# Reading the interface between a minibinder and a Streptomyces membrane protein

The target is an integral membrane protein from Streptomyces, or possibly one domain of it: MLGTVLGSGVTYVFQRRTTERGEHFARAEKLRQERIDAYCAYAGALLNYRRVLVHRWYVTHENRPDEDTPELREQVYELRYAAQEAMFRAQMLSDDPALVELSERIMEHVTELHRAEDRDRLTDIRERSRQAVRDFIAAATPHVR

The starting binder has 71 residues: MSSDDESEERDLEIVLEALDAILDFLDGDEATPEDLEEHLKSIFPDADSDSPDAEIADALFESVKKQIRRS

Folding the sequences together gives this model.
Amino acid sequence: MLGTVLGSGVTYVFQRRTTERGEHFARAEKLRQERIDAYCAYAGALLNYRRVLVHRWYVTHENRPDEDTPELREQVYELRYAAQEAMFRAQMLSDDPALVELSERIMEHVTELHRAEDRDRLTDIRERSRQAVRDFIAAATPHVR
Amino acid sequence: MSSDDESEERDLEIVLEALDAILDFLDGDEATPEDLEEHLKSIFPDADSDSPDAEIADALFESVKKQIRRS
Repeated sequence: MLGTVLGSGVTYVFQRRTTERGEHFARAEKLRQERIDAYCAYAGALLNYRRVLVHRWYVTHENRPDEDTPELREQVYELRYAAQEAMFRAQMLSDDPALVELSERIMEHVTELHRAEDRDRLTDIRERSRQAVRDFIAAATPHVR
Repeated sequence: MSSDDESEERDLEIVLEALDAILDFLDGDEATPEDLEEHLKSIFPDADSDSPDAEIADALFESVKKQIRRS
């Protein structure tokens, strides 16, 4: 329970009286920080969803019944939901259509993991999803500097 | 302002190096979360840096780390 009251709005009301020397536009800095949080949260949620999908792939394709549990199935669902929510939040904060397209491309590549027919296909999809996450982070970085 | 391009390329490479370390860990190439943390410290020897790219790398690590501890 945080209990902190931060609803002052003081940051922006008195911006006019601040000198130009070293000053920050407080609203722009807040947006920059929100973008960092959202973009990195999406990448992290996707990476964790990717990990559980790879694990489920081995459980189902390489006969690991000890690991084929209701808890795993719930985890896959919850991580999928978390990644989708994080994607929408990142898209709401972005003003770059290329970044929005990349965010959807990562989700598509990660989702393809469950369709891999064998290990070679799984490895190929893992590599493509890895590159897609790299592309997203590279595209996002200029927006948050 | 033109000399800033070289600094920005180096900073992006650092962020991507951190991401690659995280991916190598998740794909099973690193043994423990502690090994990953040491690897990331070697990439950012100035842990007190206020650079935006260090902020990005830290946010990536924290986001992934939260999920690792759950499993």

The site is helical, with nonpolar target residues such as Cys40, Leu47 and Ile137 bordered by arginines, including Arg50, Arg130 and Arg134. The binder meets it with helices 1 and 3. Every structure and every verdict on binding here comes from computation rather than experiment.

Each round makes two replacements in the working design, the best binder so far, so their effects are hard to separate. Replaced residues always belong to the binder, and the residues they contact belong to the target.

## The nonpolar faces of helices 1 and 3

Round 1 pairs P52R with L60M and comes out far behind in the prediction. Pro52 originally rests against target Arg145, and Leu60 against Cys40 and Ile137. The variant cannot be placed reliably, so its contacts are unknown, though an arginine next to Arg145 would plausibly be repelled.

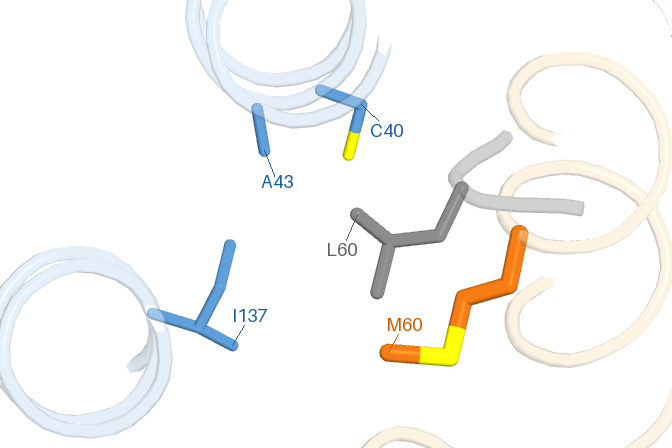
L60M overlaid on the earlier pose, with the old side chain gray, the new one orange, and target Cys40, Ala43 and Ile137 blue. These views use one predicted model apiece and draw its polar contacts as dashes; the description keeps to bonds found in a majority of the models.

Round 2, V15Y with D24E, is far inferior by the score. Val15 only grazes target Ile137 and Thr141, while Asp24 forms a salt bridge with Arg130. No dependable pose emerges. The tyrosine may lack room, or the longer acid may meet the arginine less well.

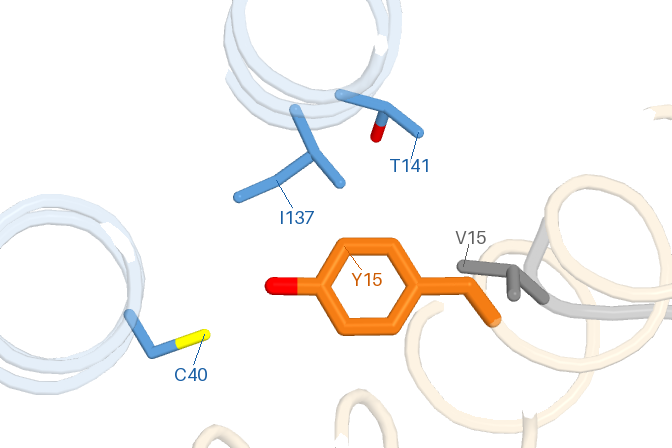
V15Y beside target Cys40, Ile137 and Thr141.

With L23I and D50G, round 3 comes out ahead, and both are carried forward. Ile23 lies against target Leu47 and Arg130 just as the leucine does, and binder loop position 50 makes no lasting contact as either residue. Binder Asp27 even loses its salt bridge to Arg130, so the contacts do not explain the gain.

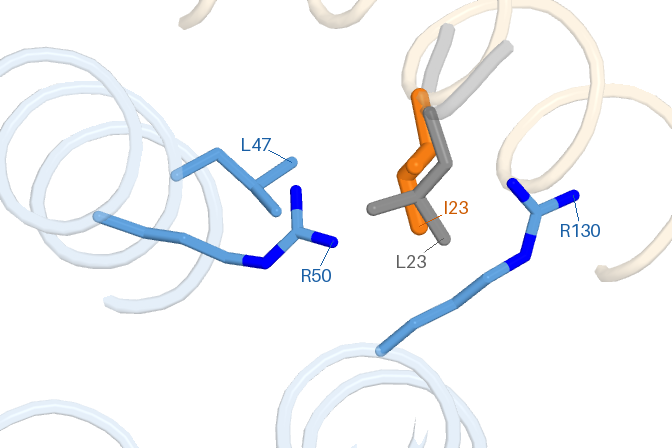
L23I among target Leu47, Arg50 and Arg130.

Round 4 tries I23R and L60I and falls far behind. Ile23 normally covers target Leu47 and Arg130, and Leu60 covers Cys40 and Ile137, but the variant finds no convincing placement. A positive charge among the target's arginines is the obvious suspect, although isoleucine's branching could also fit poorly at position 60.

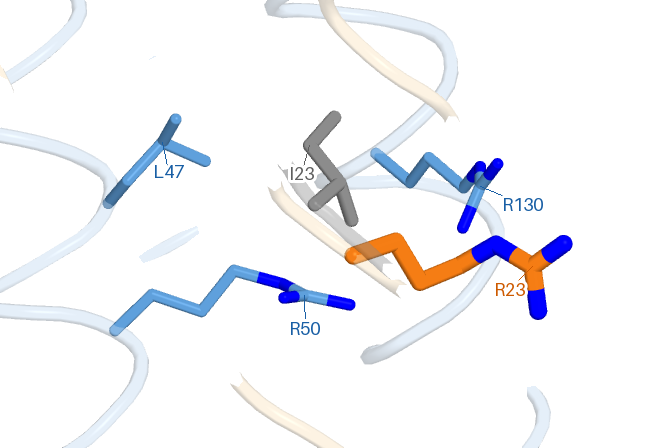
I23R overlaid on the earlier pose, near target Leu47, Arg50 and Arg130.

L26Y and L60H, in round 5, give a design that is greatly inferior by the score. They remove leucines from both helices, one touching target Leu47 and the other Cys40 and Ile137. The new pose is uncertain, but polar histidine seems an unlikely match for that greasy pair.

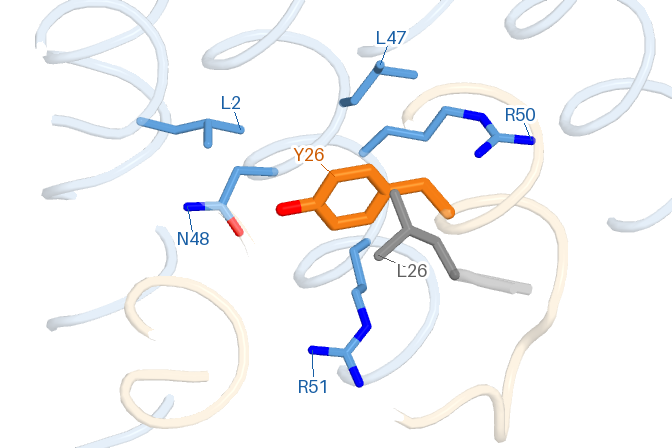
L26Y with target Leu2, Leu47, Asn48, Arg50 and Arg51.

## The charged border and the leucines beside it

Round 6 combines D20Y and E55D and lands far behind in the prediction. Asp20 bridges target Arg130 and Arg134, while Glu55 pairs with Arg32 close to the like-charged Glu29. There is no trustworthy model of the new contacts. Still, tyrosine cannot supply Asp20's charge, which probably matters between two arginines.

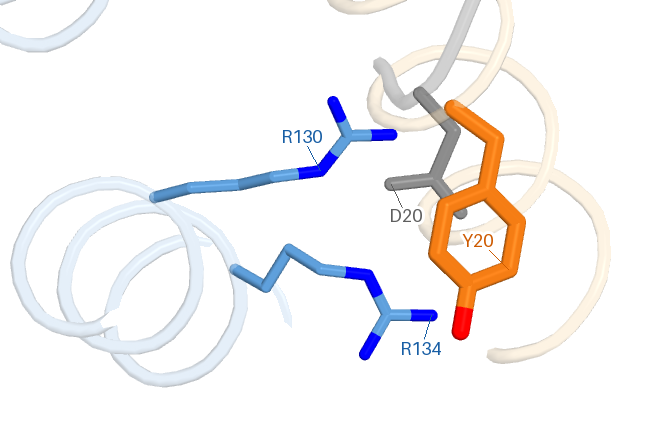
D20Y overlaid on the earlier pose, beside target Arg130 and Arg134.

Round 7 brings L26W and L60E, and the result is inferior by the score. The binder adopts a different pose. Where Leu26 touches only target Leu47, the tryptophan also reaches Leu6 and Arg51 and hydrogen-bonds to Asn48. Glu60, however, keeps none of the leucine's contact with Cys40 and Ile137, perhaps because burying an acid there is costly.

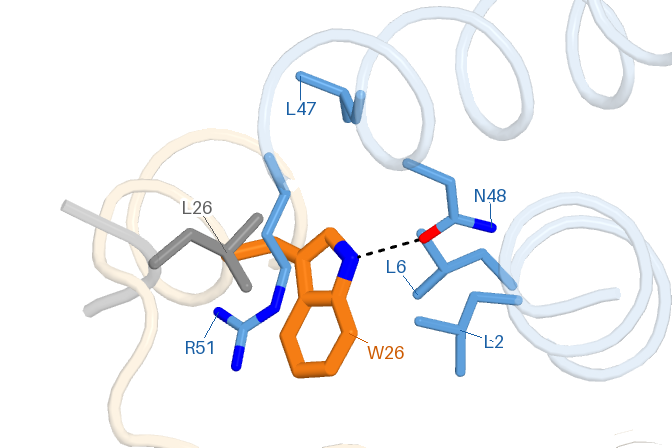
L26W among target Leu2, Leu6, Leu47, Asn48 and Arg51.

In round 8, D53P with I68V is superior by the score and becomes the working design. Asp53, paired with target Arg145 at the start, has no stable partner by now, and the proline has none either. Valine gives up Ile68's glancing touch on Arg51. Elsewhere, binder Glu8 gains a salt bridge to Arg145, so the benefit may be indirect, possibly from proline stiffening the beginning of helix 3.

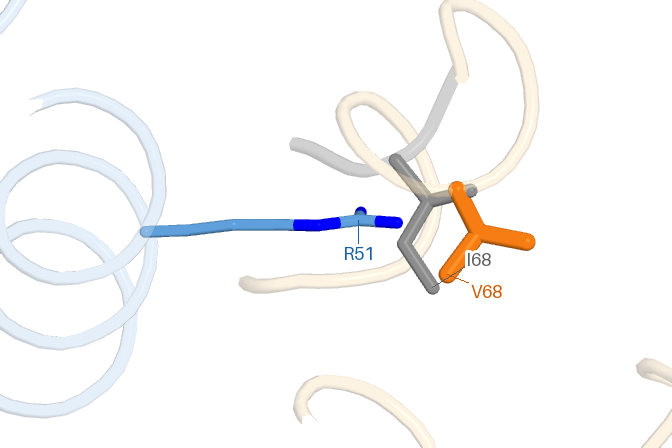
I68V near target Arg51.

Round 9 introduces E8F and L19Y and comes out a long way behind. Phe8 trades the salt bridge with target Arg145 for contact with Thr141. Leu19 sits against Val133, Arg134 and Ile137, whereas Tyr19 meets Leu47 in a shifted pose, and binder Ile56 loses Thr141. The ring may simply be too large for the leucine's place.

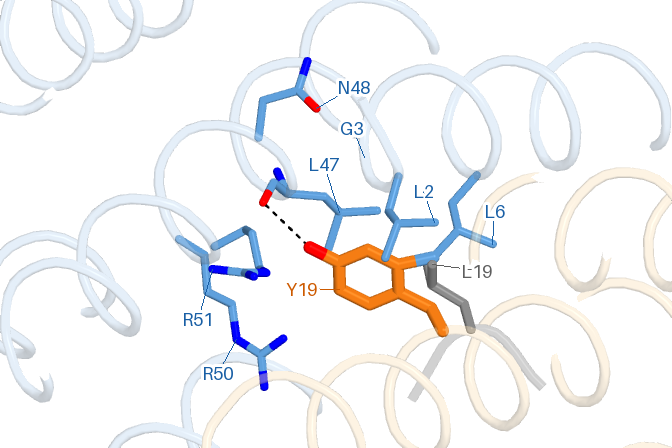
L19Y with the old binder overlaid on the new pose, near target Leu6, Leu47, Asn48, Arg50 and Arg51.

The L16V and D20K pair of round 10 is far inferior by the score. Both original residues lean on target Arg134, and Asp20 also makes salt bridges to it and Arg130. The prediction settles on no firm arrangement. Lysine probably turns attraction into repulsion, consistent with round 6 in suggesting that this position needs its acid.

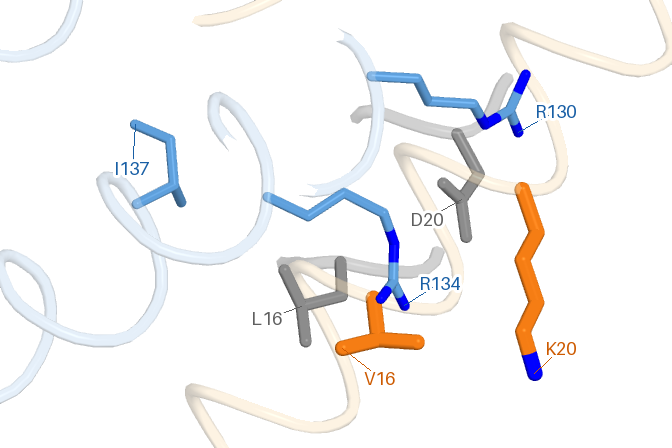
D20K and L16V overlaid on the earlier pose, with target Arg130, Arg134 and Ile137.

Round 11, D27Q plus L60W, trails by a wide margin in the prediction and has no reliable pose. Glutamine removes the charge that pairs Asp27 with target Arg50 and Arg126, while tryptophan puts a bulky ring where leucine meets Cys40 and Ile137. Either could be enough.

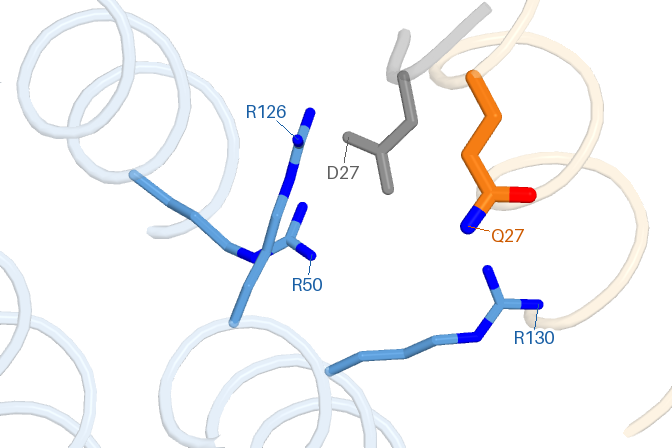
D27Q overlaid on the earlier pose, beside target Arg50, Arg126 and Arg130.

## Helix 3 along target Cys40 and Gly44

Round 12 makes S63V and R70A and comes out ahead, so both join the working design. Ser63's hydrogen bond to the backbone of target Cys40 gives way to valine packing on Gly44. Glycine has no side chain, leaving a shallow surface that a compact nonpolar group can cover. Along the binder helix, Ile56 gains contact with Cys40, Leu60 with Ala43, and Gln67 with Leu79. Position 70 has no steady partner before or after, which makes valine the likelier contributor, though removing a positive charge could also help against this arginine-rich site.

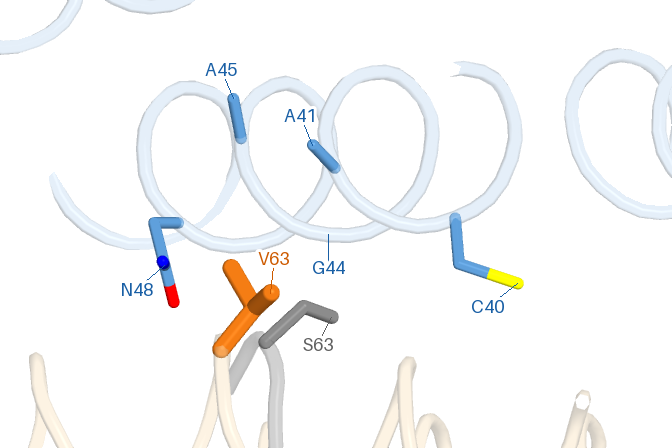
S63V facing target Cys40, Ala41, Gly44, Ala45 and Asn48.

Round 13 combines L60M with Q67A and is far inferior by the score. Methionine keeps target Cys40 but exchanges Ala43 for Ile137, and Ala67 still touches Asn48 but no longer reaches Leu79. Two contacts gained in the previous round disappear, which may account for the drop.

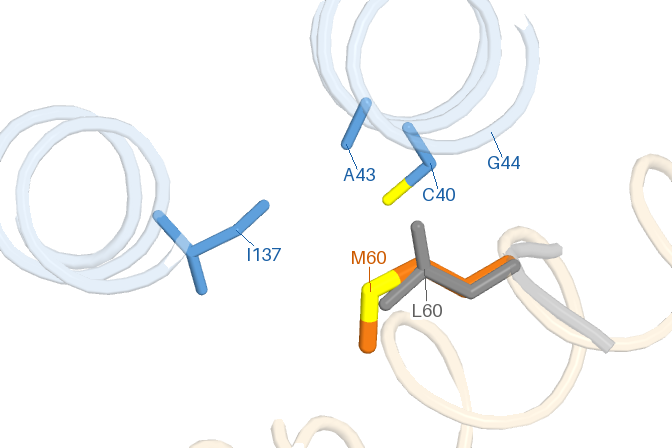
L60M among target Cys40, Ala43, Gly44 and Ile137.

E55D and V63T put round 14 far behind. Asp55 keeps the salt bridge to target Arg32 and is no longer close to Glu29, but loses the packing on Ile36. Thr63 touches Ala41 as well as Gly44, yet it swaps a methyl for a hydroxyl that may be costly to bury. Two other links also go, from binder Asp11 to Arg145 and from binder Ser71 to Gln75.

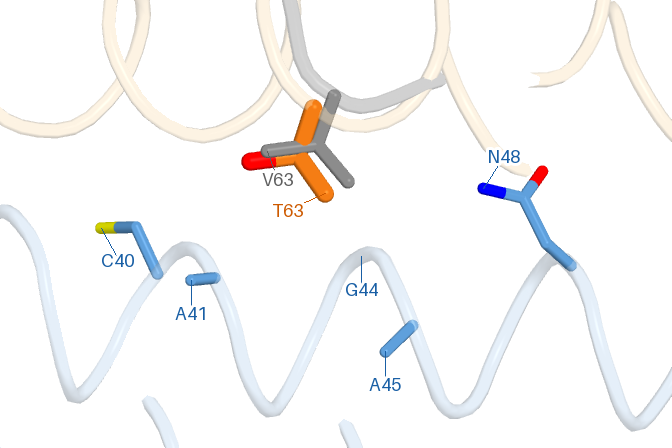
V63T beside target Cys40, Ala41, Gly44, Ala45 and Asn48.

For round 15, E55K with I56Q, the result is greatly inferior by the score. Lys55 loses the salt bridge to target Arg32 and merely brushes Gln33 and Ile36. Gln56 retains Cys40 and Val144 and adds Ile36, but sets a polar amide among nonpolar groups. Binder Pro52 also leaves Arg145. These changes seem to outweigh new contacts from binder Leu16 to Ile137 and from Asp27 to Arg130.

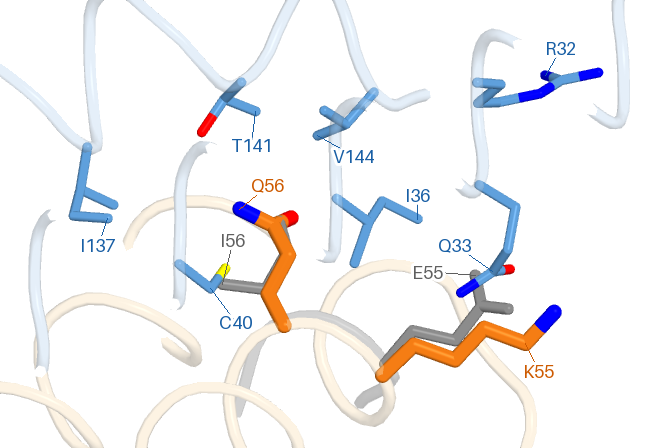
I56Q and E55K near target Arg32, Gln33, Ile36, Cys40 and Val144.

## The center and ends of the two-helix face

Round 16 tests E8Y and L19K and comes out far behind, with no credible placement on the target. Tyrosine cannot reproduce Glu8's salt bridge to target Arg145. Lysine would carry a positive charge into Leu19's place against Val133, Arg134 and Ile137. As in round 9, both positions change together, so their shares of the loss are unknown.

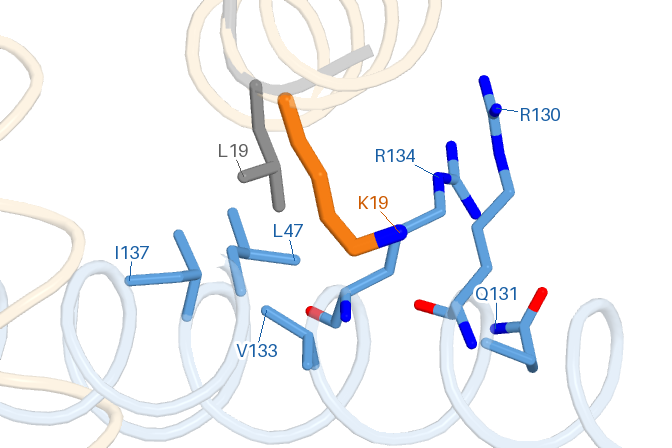
L19K overlaid on the earlier pose, near target Arg130, Val133, Arg134 and Ile137.

With L26A and P52M, round 17 is about level in the prediction, and the working design stays unchanged. Ala26 gives up packing on target Leu47 and Arg51 but makes a backbone hydrogen bond to Arg51. Met52 lies on Thr141 and Val144 instead of the proline's Arg145. Binder Asp11 loses Arg145 and Ile56 loses Val144, so gains and losses may roughly cancel.

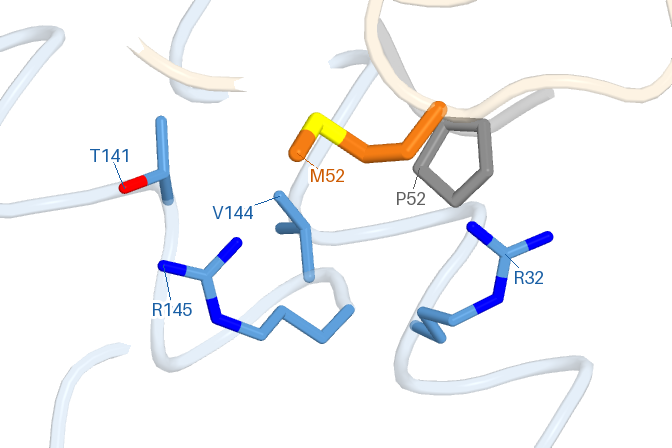
P52M with target Arg32, Thr141, Val144 and Arg145.

Round 18, L26Y with V63I, is far inferior by the score. Tyr26 keeps target Leu47 and Arg51 and adds packing and a hydrogen bond at Asn48, while binder Asp27 regains Arg130. Ile63, however, meets Cys40 and Ala41 instead of Gly44, and the binder's Ile56 and Leu60 lose Cys40 and Ala43 respectively. One extra carbon at position 63 may be enough to unseat helix 3, though the tyrosine could contribute.

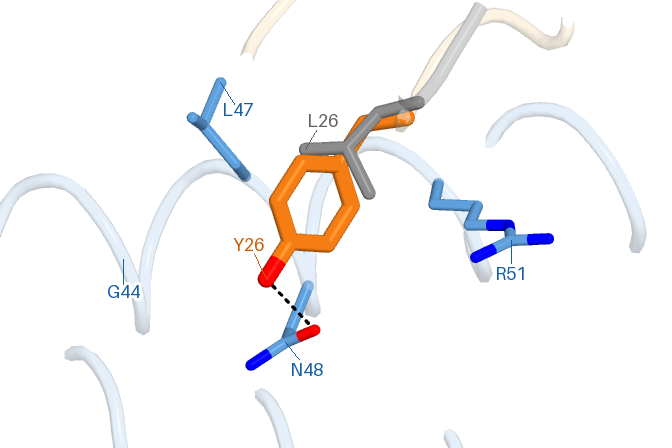
L26Y beside target Gly44, Leu47, Asn48 and Arg51.

In round 19, L16E and V63Y come out far behind in the prediction. Glu16 turns the leucine's packing on target Arg134 into a salt bridge, Tyr63 covers Ala41 as well as Gly44, and binder Leu12 gains Thr141. Yet binder Gln67 loses Leu79, and Ser71 its hydrogen bond to Gln75. The ring may prop the end of helix 3 away from the target.

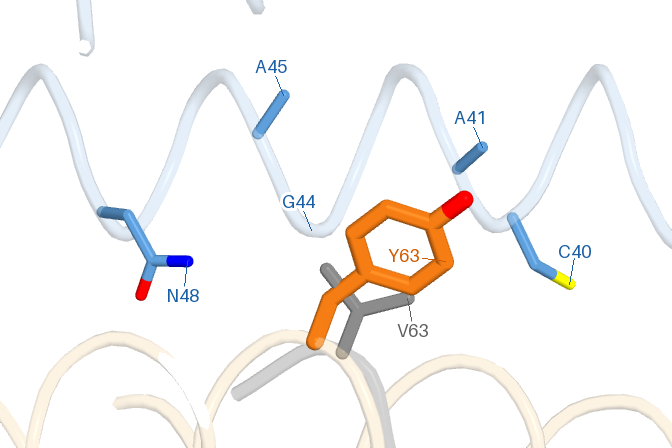
V63Y facing target Cys40, Ala41, Gly44, Ala45 and Asn48.

## The whole interface

The best design is that of round 12, far superior to the start by the score and with a confidently predicted interface. It carries L23I, D50G, D53P, S63V, I68V and R70A.

Its sequence is: MSSDDESEERDLEIVLEALDAIIDFLDGDEATPEDLEEHLKSIFPDADSGSPPAEIADALFEVVKKQVRAS

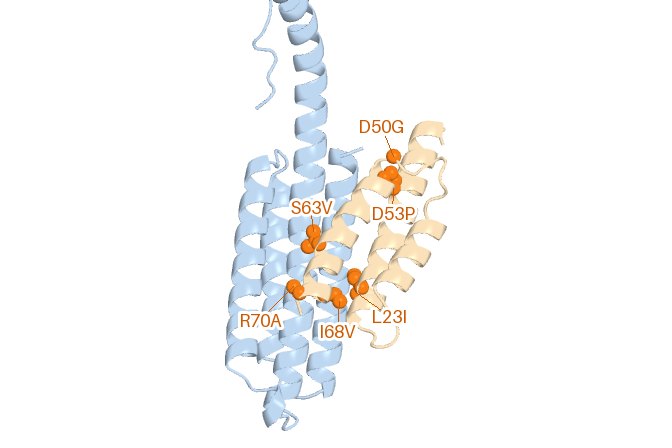
The final complex, with the target pale blue, the binder pale orange and side chains that differ from the start as orange spheres.

The predictions favor a binder with a closely fitting aliphatic center and acids facing the target's arginines, although every preference is inferred from paired replacements. On helix 1, the center is Leu19, against target Val133 and Ile137, and Ile23, against Leu47. Around them, binder Asp20, Asp24 and Asp27 engage the cluster of Arg50, Arg126, Arg130 and Arg134, while Glu8 and Asp11 pair with Arg145.

On helix 3, they favor Ile56 and Leu60 around target Cys40, and a side chain as small and nonpolar as Val63 over Gly44. Binder Glu55 has the charge for Arg32 and the length for Ile36, and Gln67 reaches both Asn48 and Leu79. Binder positions 26 and 52 appear to allow some latitude, accepting alanine and methionine together.

The models argue against positive charges facing the arginines, removal of the acids that pair with them, and polar groups or large rings at binder positions 19, 60 and 63. Added contacts are no guarantee of better predicted binding, especially when they come at the expense of this central packing.